# Reshaping a minibinder against a DNA repair methyltransferase

The target was methylated-DNA--protein-cysteine methyltransferase from Pseudomonadota, possibly a single domain of it.

Target sequence: MYARDHALIATPIGLIRVEGDEQTVLSLSIGAEGPPAEGTSGPVRNAVDQLAGYFAGTRTAFDLPLPVLRSSRGTVLRDALVAVRYGGALSYGELARQLGSSARAIGQLCARNPLPIIVPCHRVLGAGGILGHYCAGDGPITKQWLLEHERRHLAGA

Starting minibinder, 91 residues: NPGRMRLSDAVHDVMLYLIKKFAESSRKLQEAWAVESRFTKKYGRLMLKGVEFSEEELAEGFREAAREVGAEHLWEDFEEAIREVFRRAAQ

This is the structural model for those sequences.
């Protein structure tokens, strides 16, 4: 087990805490508290740099070392979420059909996503484009912010 | 509505202006983001509802947010950005 490292940075959606170790980015929390921190490990510093680019509108995808997941179902979901394009969206039902699952099960997996933004569960919407639940930050407010941010920078870039 | 903008559009345009203005200062950009974050905490429900603000309403909200996060030293930059965003919207 490697020593844990973290960063805590100001962003448009609040303080973000990124946790990692010398090899991986382990988690991201929106609405964290505490003193500013830059991190010391390569993965955490890289995550901070990439998040700054994302919020500035200059980065549309992340290239970070993420944990190896123990289950094939978790891996398939994470890969499917990462594949949802910047500025785009899919419904819970569409993802459920792609993965041989149910919309409820997809929703539960999104709620347990330890790496919001980096693994873009905010791009998954309810029926008719309804925002639905979002477990990070200020819930639907944060989800709408992320979706509109991406749409505006995709259209204006 | 003349002289009004959808709140989420106005906030986005103000912050885009400031991102360009503060391109050489990560400190100022993070302070500006703290202001935006505080603003969104206060007005996020109105943003979800698509409410429009006037220039004066937006300025009052941003100034209060800047004061609350200790970034009032950036107020002149925010005021400039707000004025320019509404000027461009009127064209």
């Amino acid at each position: 087990m490697y020593a844990r490292d973290h960063a805590l940075i100001a962003t448009p959606i609040g303080l973000i805490r990124v946790e990692g170790d010398e090899q991986t980015v382990l988690s991201l929390s929106i609405g964290a508290e505490g003193p500013p921190a830059e991190g010391t490990s390569g993965p955490v510093r890289n995550a901070v740099d990439q998040l700054a680019g994302y919020f500035a509108g200059t980065r549309t995808a992340f290239d970070l070392p993420l944990p190896v997941l123990r289950s094939s179902r978790g891996t398939v979901l994470r890969d499917a979420l990462v594949a949802v394009r910047y500025g785009g969206a899919l419904s819970y039902g569409e993802l459920a059909r792609q993965l041989g699952s149910s919309a409820r099960a997809i929703g539960q997996l999104c709620a347990r996503n330890p790496l919001p933004i980096i693994v873009p569960c905010h791009r998954v919407l309810g029926a008719g484009g309804i925002l639905g639940h979002y477990c990070a930050g200020d819930g639907p407010i944060t989800k709408q912010w992320l979706l509109e941010h991406e749409r505006r920078h995709l259209a204006g870039a | 509505n003349p002289g009004r903008m959808r709140l989420s559009d106005a906030v986005h345009d103000v912050m885009l202006y400031l991102i360009k203005k503060f391109a050489e200062s990560s400190r100022k950009l993070q302070e500006a983001w703290a202001v935006e974050s505080r603003f969104t905490k206060k007005y996020g429900r109105l943003m979800l509802k698509g409410v429009e603000f006037s220039e004066e309403e937006l300025a009052e909200g941003f100034r209060e947010a800047a004061r609350e996060v200790g970034a009032e030293h950036l107020w002149e930059d925010f005021e400039e950005a707000i004025r320019e965003v509404f000027r461009r919207a009127a064209q």

Every structure and binding outcome described here was predicted by computer, not measured.

The site on the target joined a strand and loop, running from Ile9 to Gly14, with a hydrophobic helical patch of Ala52, Phe55 and Ala56. Alongside lay Asp138 and a helical stretch presenting Pro140, Ile141, Gln144, Trp145, Glu148, His149, Arg152 and His153.

The binder met this surface mainly with two helices. The first reached the target's Arg152, His153 and Ala56, while the second covered the surroundings of its Pro12 and Ile141. Each step below was made on, and compared with, the baseline: the best design up to that point.

## Step 1: D9V, I19V and W33Y

These replacements likely made the design a far looser binder than the baseline, and they were dropped. In the first helix, Val9 gave up the salt bridge from Asp9 to the target's Arg152, and position 19 shifted from target Ala56 to Thr11. In the second, Trp33 had spanned the target's Thr11, Pro12, Ala52, Phe55 and Ala56. Tyr33 instead hydrogen-bonded to the Thr11 backbone and lay against Thr11, Gly14 and Leu15. Leaving the hydrophobic patch may have been costly, though no replacement was tested alone.

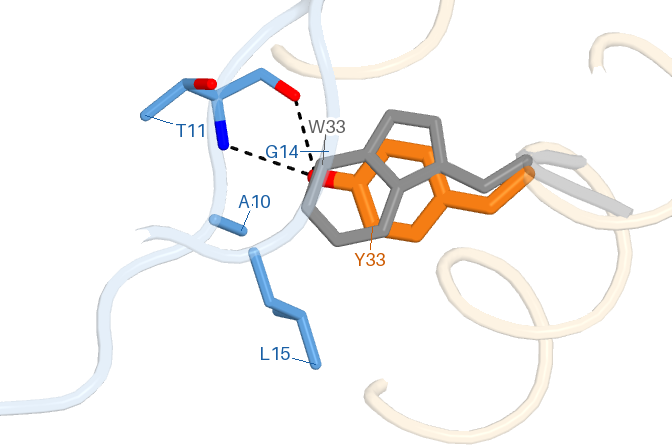
W33Y near target Ala10, Thr11, Gly14 and Leu15, with the old binder laid onto the new pose (old side chain gray, new one orange, target residues blue). Throughout, dashed lines are the polar contacts of just the one model drawn; the text follows the consensus of the predictions, so the two can differ.

## Step 2: H12F, S37R and L48M

The computed verdict on this variant was strongly detrimental, so the baseline stayed. His12 had rested on the target's Arg152 and His153, Ser37 had hydrogen-bonded to its Gly14 backbone, and Leu48 had covered its Pro140, Ile141 and Gln144. The variant could not be placed reliably, leaving no new contacts to explain the loss.

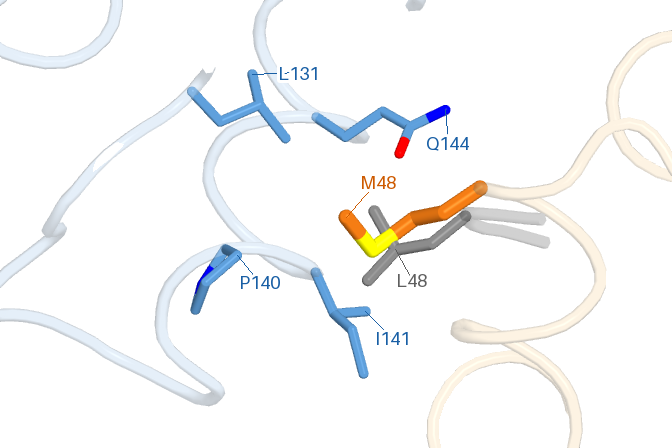
L48M beside target Leu131, Pro140, Ile141 and Gln144.

## Step 3: K41R and L48E

With this pair in the second helix, the predicted interaction was severely undermined, and neither was kept. No trustworthy arrangement of the complex emerged. Arginine could in principle have preserved the salt bridge from Lys41 to the target's Asp138. The likelier culprit was Glu48, which put a charge where leucine had met the target's nonpolar Pro140 and Ile141.

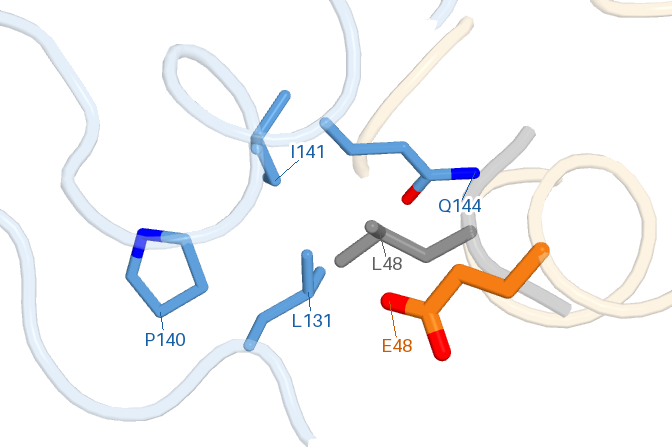
L48E beside target Leu131, Pro140, Ile141 and Gln144.

## Step 4: S8K

S8K rendered the binder less potent in the prediction and was set aside. Ser8, in the first helix, had hydrogen-bonded to the target's Glu148 and Arg152, whereas lysine formed a salt bridge with Glu148 alone. Farther away, binder Glu36 lost its hydrogen bond to target Trp145, and binder Leu48 came off target Pro140. The longer side chain may have gained its charge pair by disturbing the wider fit.

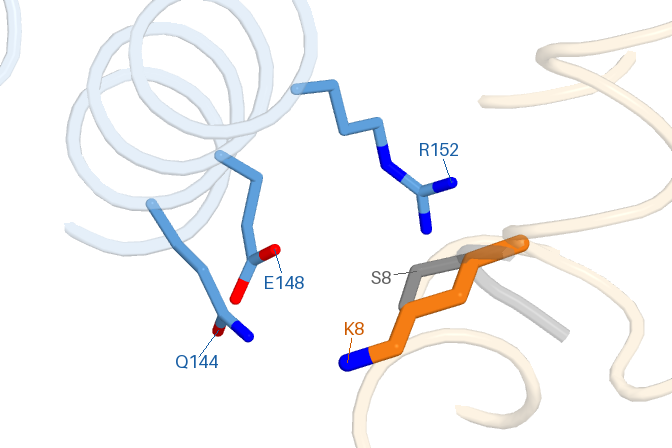
S8K with target Gln144, Glu148 and Arg152.

## Step 5: D9V, E36F and R45E

Predicted binding after these replacements was far worse than that of the baseline, which was retained. Asp9 had paired with the target's Arg152, Glu36 had engaged its Pro12 and Trp145, and Arg45 had grazed its Ile141. The variant had no dependable pose, and the damage could not be assigned to any one change.

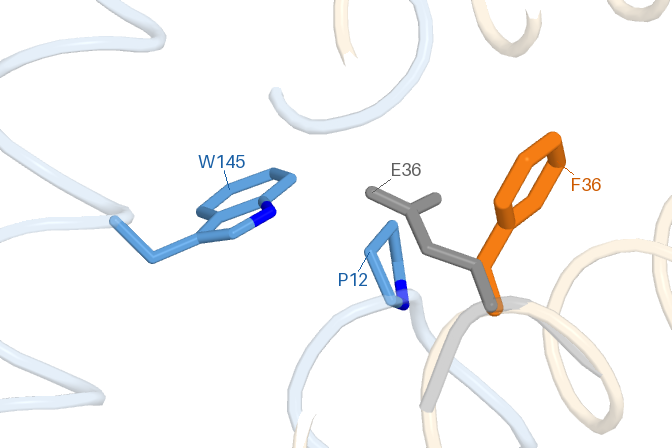
E36F near target Pro12 and Trp145, with the variant laid onto the earlier design's pose.

## Step 6: E36A

E36A alone likely made a far looser binder and was discarded. Glu36, in the second helix, had leaned on the target's Pro12 while hydrogen-bonding to its Trp145. The variant's position on the target was uncertain, but alanine has neither glutamate's reach nor its carboxylate, which suggested that these contacts helped seat the helix.

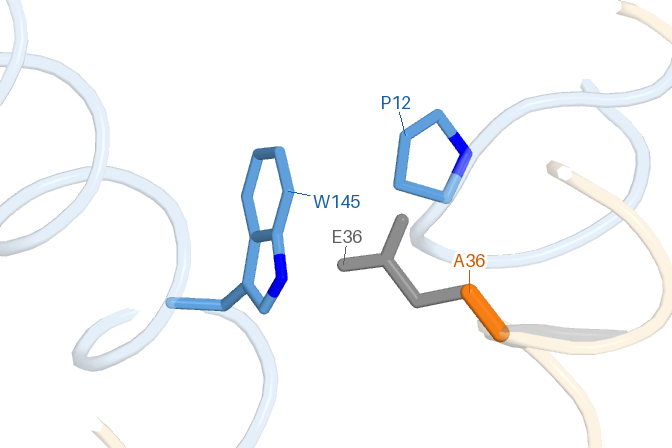
E36A near target Pro12 and Trp145, with the variant overlaid on the earlier pose.

## Step 7: S37W

The prediction judged S37W highly detrimental, and serine stayed. Tryptophan traded the hydrogen bond to the target's Gly14 backbone for packing against its Pro12, Ile13, Gly14 and Asp138. Touching more of the target did not help, perhaps because the second helix ran too close to this loop to accommodate a large ring comfortably.

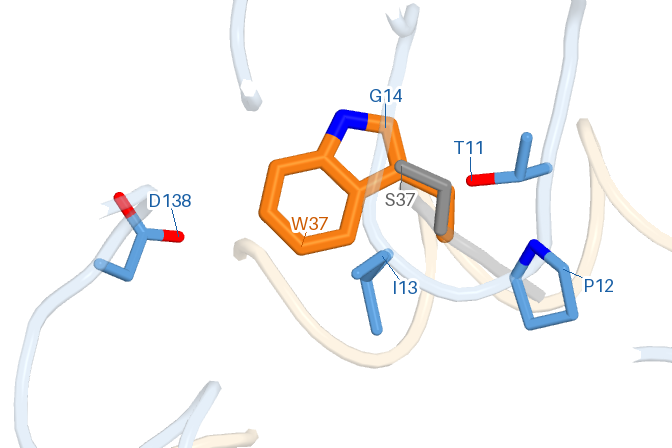
S37W among target Thr11, Pro12, Ile13, Gly14 and Asp138.

## Step 8: H12F

H12F reinforced the modelled interaction and entered the baseline. Like histidine, phenylalanine lay against the target's Arg152 and His153. Elsewhere, binder Ser37 gained packing on target Pro12, while binder Leu48 lost it on target Pro140 and Ile141. These contacts did not clearly explain the gain, though a less polar ring may have suited the hydrocarbon stem of Arg152. The result also pointed to S37R, L48M or both as the trouble in step 2.

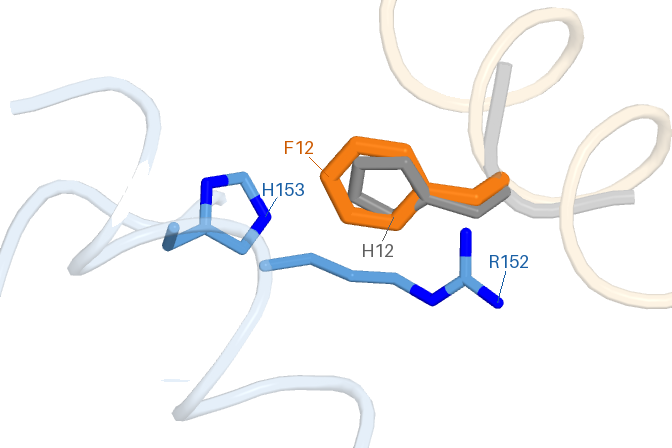
H12F against target Arg152 and His153.

## Step 9: I19V, T40I and R45K

Computed binding after this trio was better than that of the baseline, and all three were carried forward. Val19 kept isoleucine's contact with the target's Ala56. In the second helix, Thr40 had only brushed the target's Ile141, and Ile40 lightly touched its Pro12 and Trp145 as well. Lys45 skimmed target Ile141 as arginine had. A more hydrophobic position 40 may have suited these neighbours, but the contacts changed too little to settle the cause.

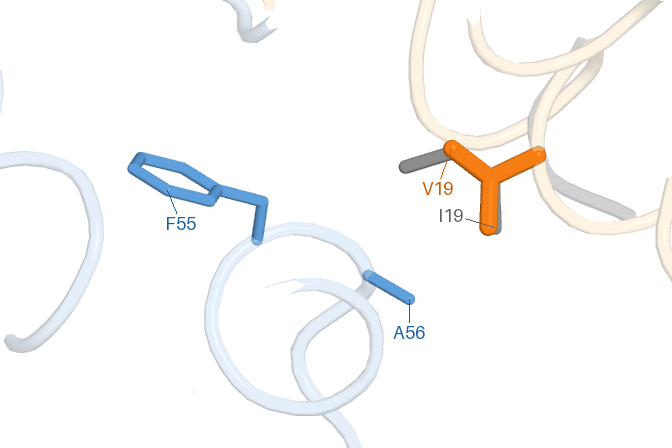
I19V beside target Phe55 and Ala56.

## Step 10: E36Y

E36Y likely made binding much looser than the baseline's and was not adopted. Glutamate's contacts with the target's Pro12 and Trp145 gave way to a complex too uncertain to interpret. Tyrosine can hydrogen-bond, yet it fared badly as alanine had, suggesting that glutamate's particular shape or charge mattered.

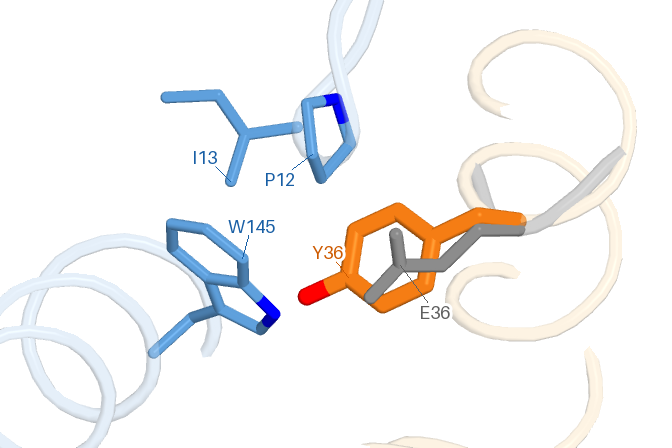
E36Y near target Pro12 and Trp145, with the variant superimposed on the earlier pose.

## Step 11: S37G, K41Y and G44N

The computed verdict on these second-helix replacements was inconsequential, so the baseline stood. Gly37 lost serine's hydrogen bond to the target's Gly14, and Tyr41 gave up the salt bridge to its Asp138 without finding a consistent partner. Asn44 settled against target Ile141, which glycine had hardly reached. Binder Glu36 also lost its hydrogen bond to target Trp145. Either the new packing offset these losses, or those polar links were less important than they looked.

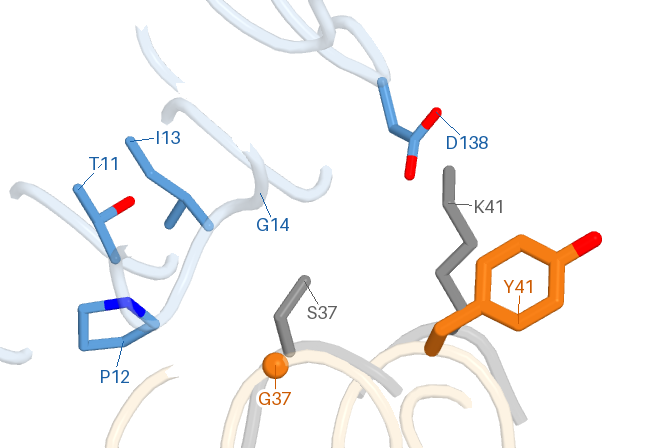
S37G and K41Y with target Thr11, Pro12, Ile13, Gly14 and Asp138.

## Step 12: L16D and S37A

Together, L16D and S37A reinforced the predicted interaction, and the variant became the baseline. Leu16, in the first helix, had scarcely met the target's His153. Asp16 hydrogen-bonded to it and formed a salt bridge with target Arg152, which binder Ser8 and Asp9 released. Binder Phe12 moved off the target's His153 and onto its Trp145 and Glu148.

Ala37 lost serine's hydrogen bond and only grazed the target loop. An acid facing arginine and histidine was a plausible source of the gain, but neither replacement was isolated.

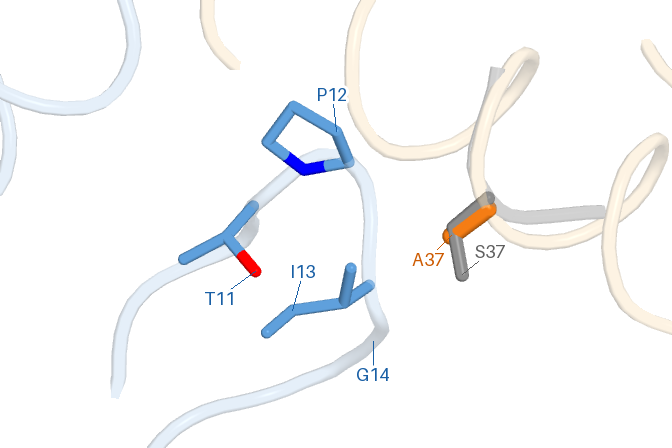
S37A beside target Thr11, Pro12, Ile13 and Gly14.

## Step 13: F12M

F12M left the binder's expected potency about the same, and phenylalanine was retained. Both side chains nestled against the target's Trp145, Glu148, His149 and Arg152. This spot seemed to call for a sizeable nonpolar group, with no special need for an aromatic ring.

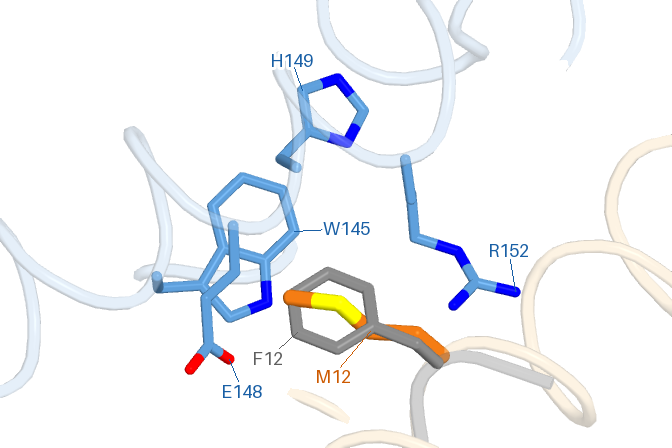
F12M against target Trp145, Glu148, His149 and Arg152.

## Step 14: K41D

Modelled binding after K41D was on par with that of the baseline, which kept lysine. The salt bridge to the target's Asp138 became a close approach of like charges, and binder Leu48 lost its packing on target Pro140. Tolerance of a charge reversal suggested that the bridge contributed little, possibly because water screened it.

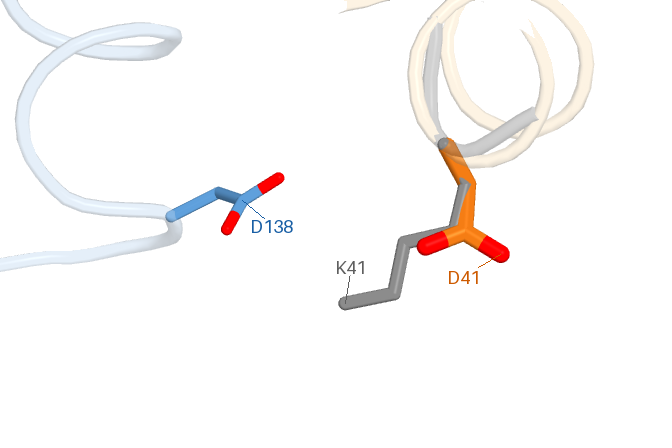
K41D next to target Asp138.

## Step 15: F12K, W33F and A34L

These replacements likely made a far looser binder and were rejected. Lys12 kept phenylalanine's neighbours and added a hydrogen bond to the target's Trp145 backbone, but brought a positive charge near its Arg152. Phe33 held on to the target's Ala10, Thr11, Pro12 and Phe55 while losing tryptophan's reach to Ala52 and Ala56. Leu34 pressed on target Ala10, which alanine had only brushed. The smaller ring at 33 echoed step 1, although any of the three could have contributed.

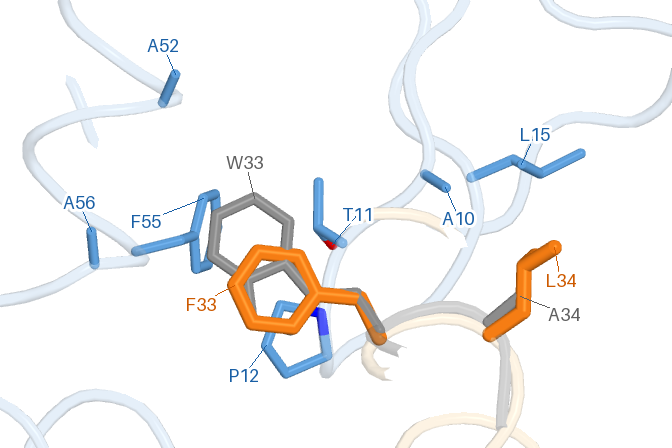
W33F and A34L with target Ala10, Thr11, Pro12, Leu15, Ala52, Phe55 and Ala56.

## The final design

The best design came from step 12 and carried H12F, L16D, I19V, S37A, T40I and R45K. It was predicted to bind far better than the start, with a confidently modelled interface.

Final sequence: NPGRMRLSDAVFDVMDYLVKKFAESSRKLQEAWAVEARFIKKYGKLMLKGVEFSEEELAEGFREAAREVGAEHLWEDFEEAIREVFRRAAQ

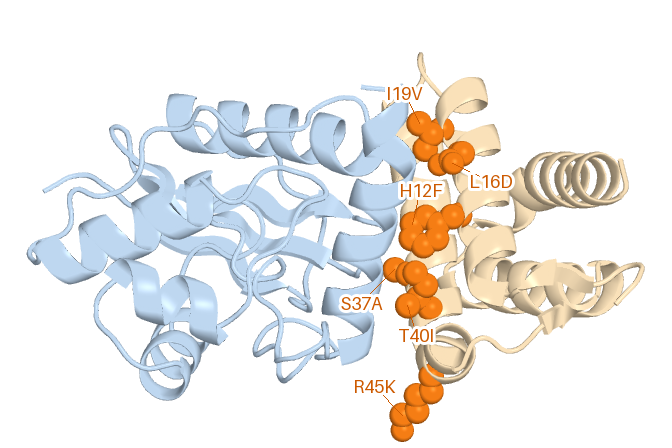
The final complex, with the target pale blue, the binder pale orange and side chains that differ from the start as orange spheres.

## What this target wants from a binder

On the binder's first helix, the predictions favored a large nonpolar residue at 12, either phenylalanine or methionine, against the target's Trp145, Glu148, His149 and Arg152. The best design also paired its Asp13 and Asp16 with target Arg152, and rested its Val19 on target Ala56.

On the second helix, they favored glutamate at 36, facing the target's Pro12 and Trp145, and a small residue at 37. Tryptophan at 33, bridging the target's loop and hydrophobic patch, and leucine at 48, over its Pro140 and Ile141, also looked worth keeping, though both were only ever changed alongside other residues. The charge at 41 mattered little.

The predictions argued against lysine at binder position 8, alanine or an aromatic ring at 36, and bulk at 37. More tentatively, they disfavored a smaller ring at 33, lysine at 12 and glutamate at 48.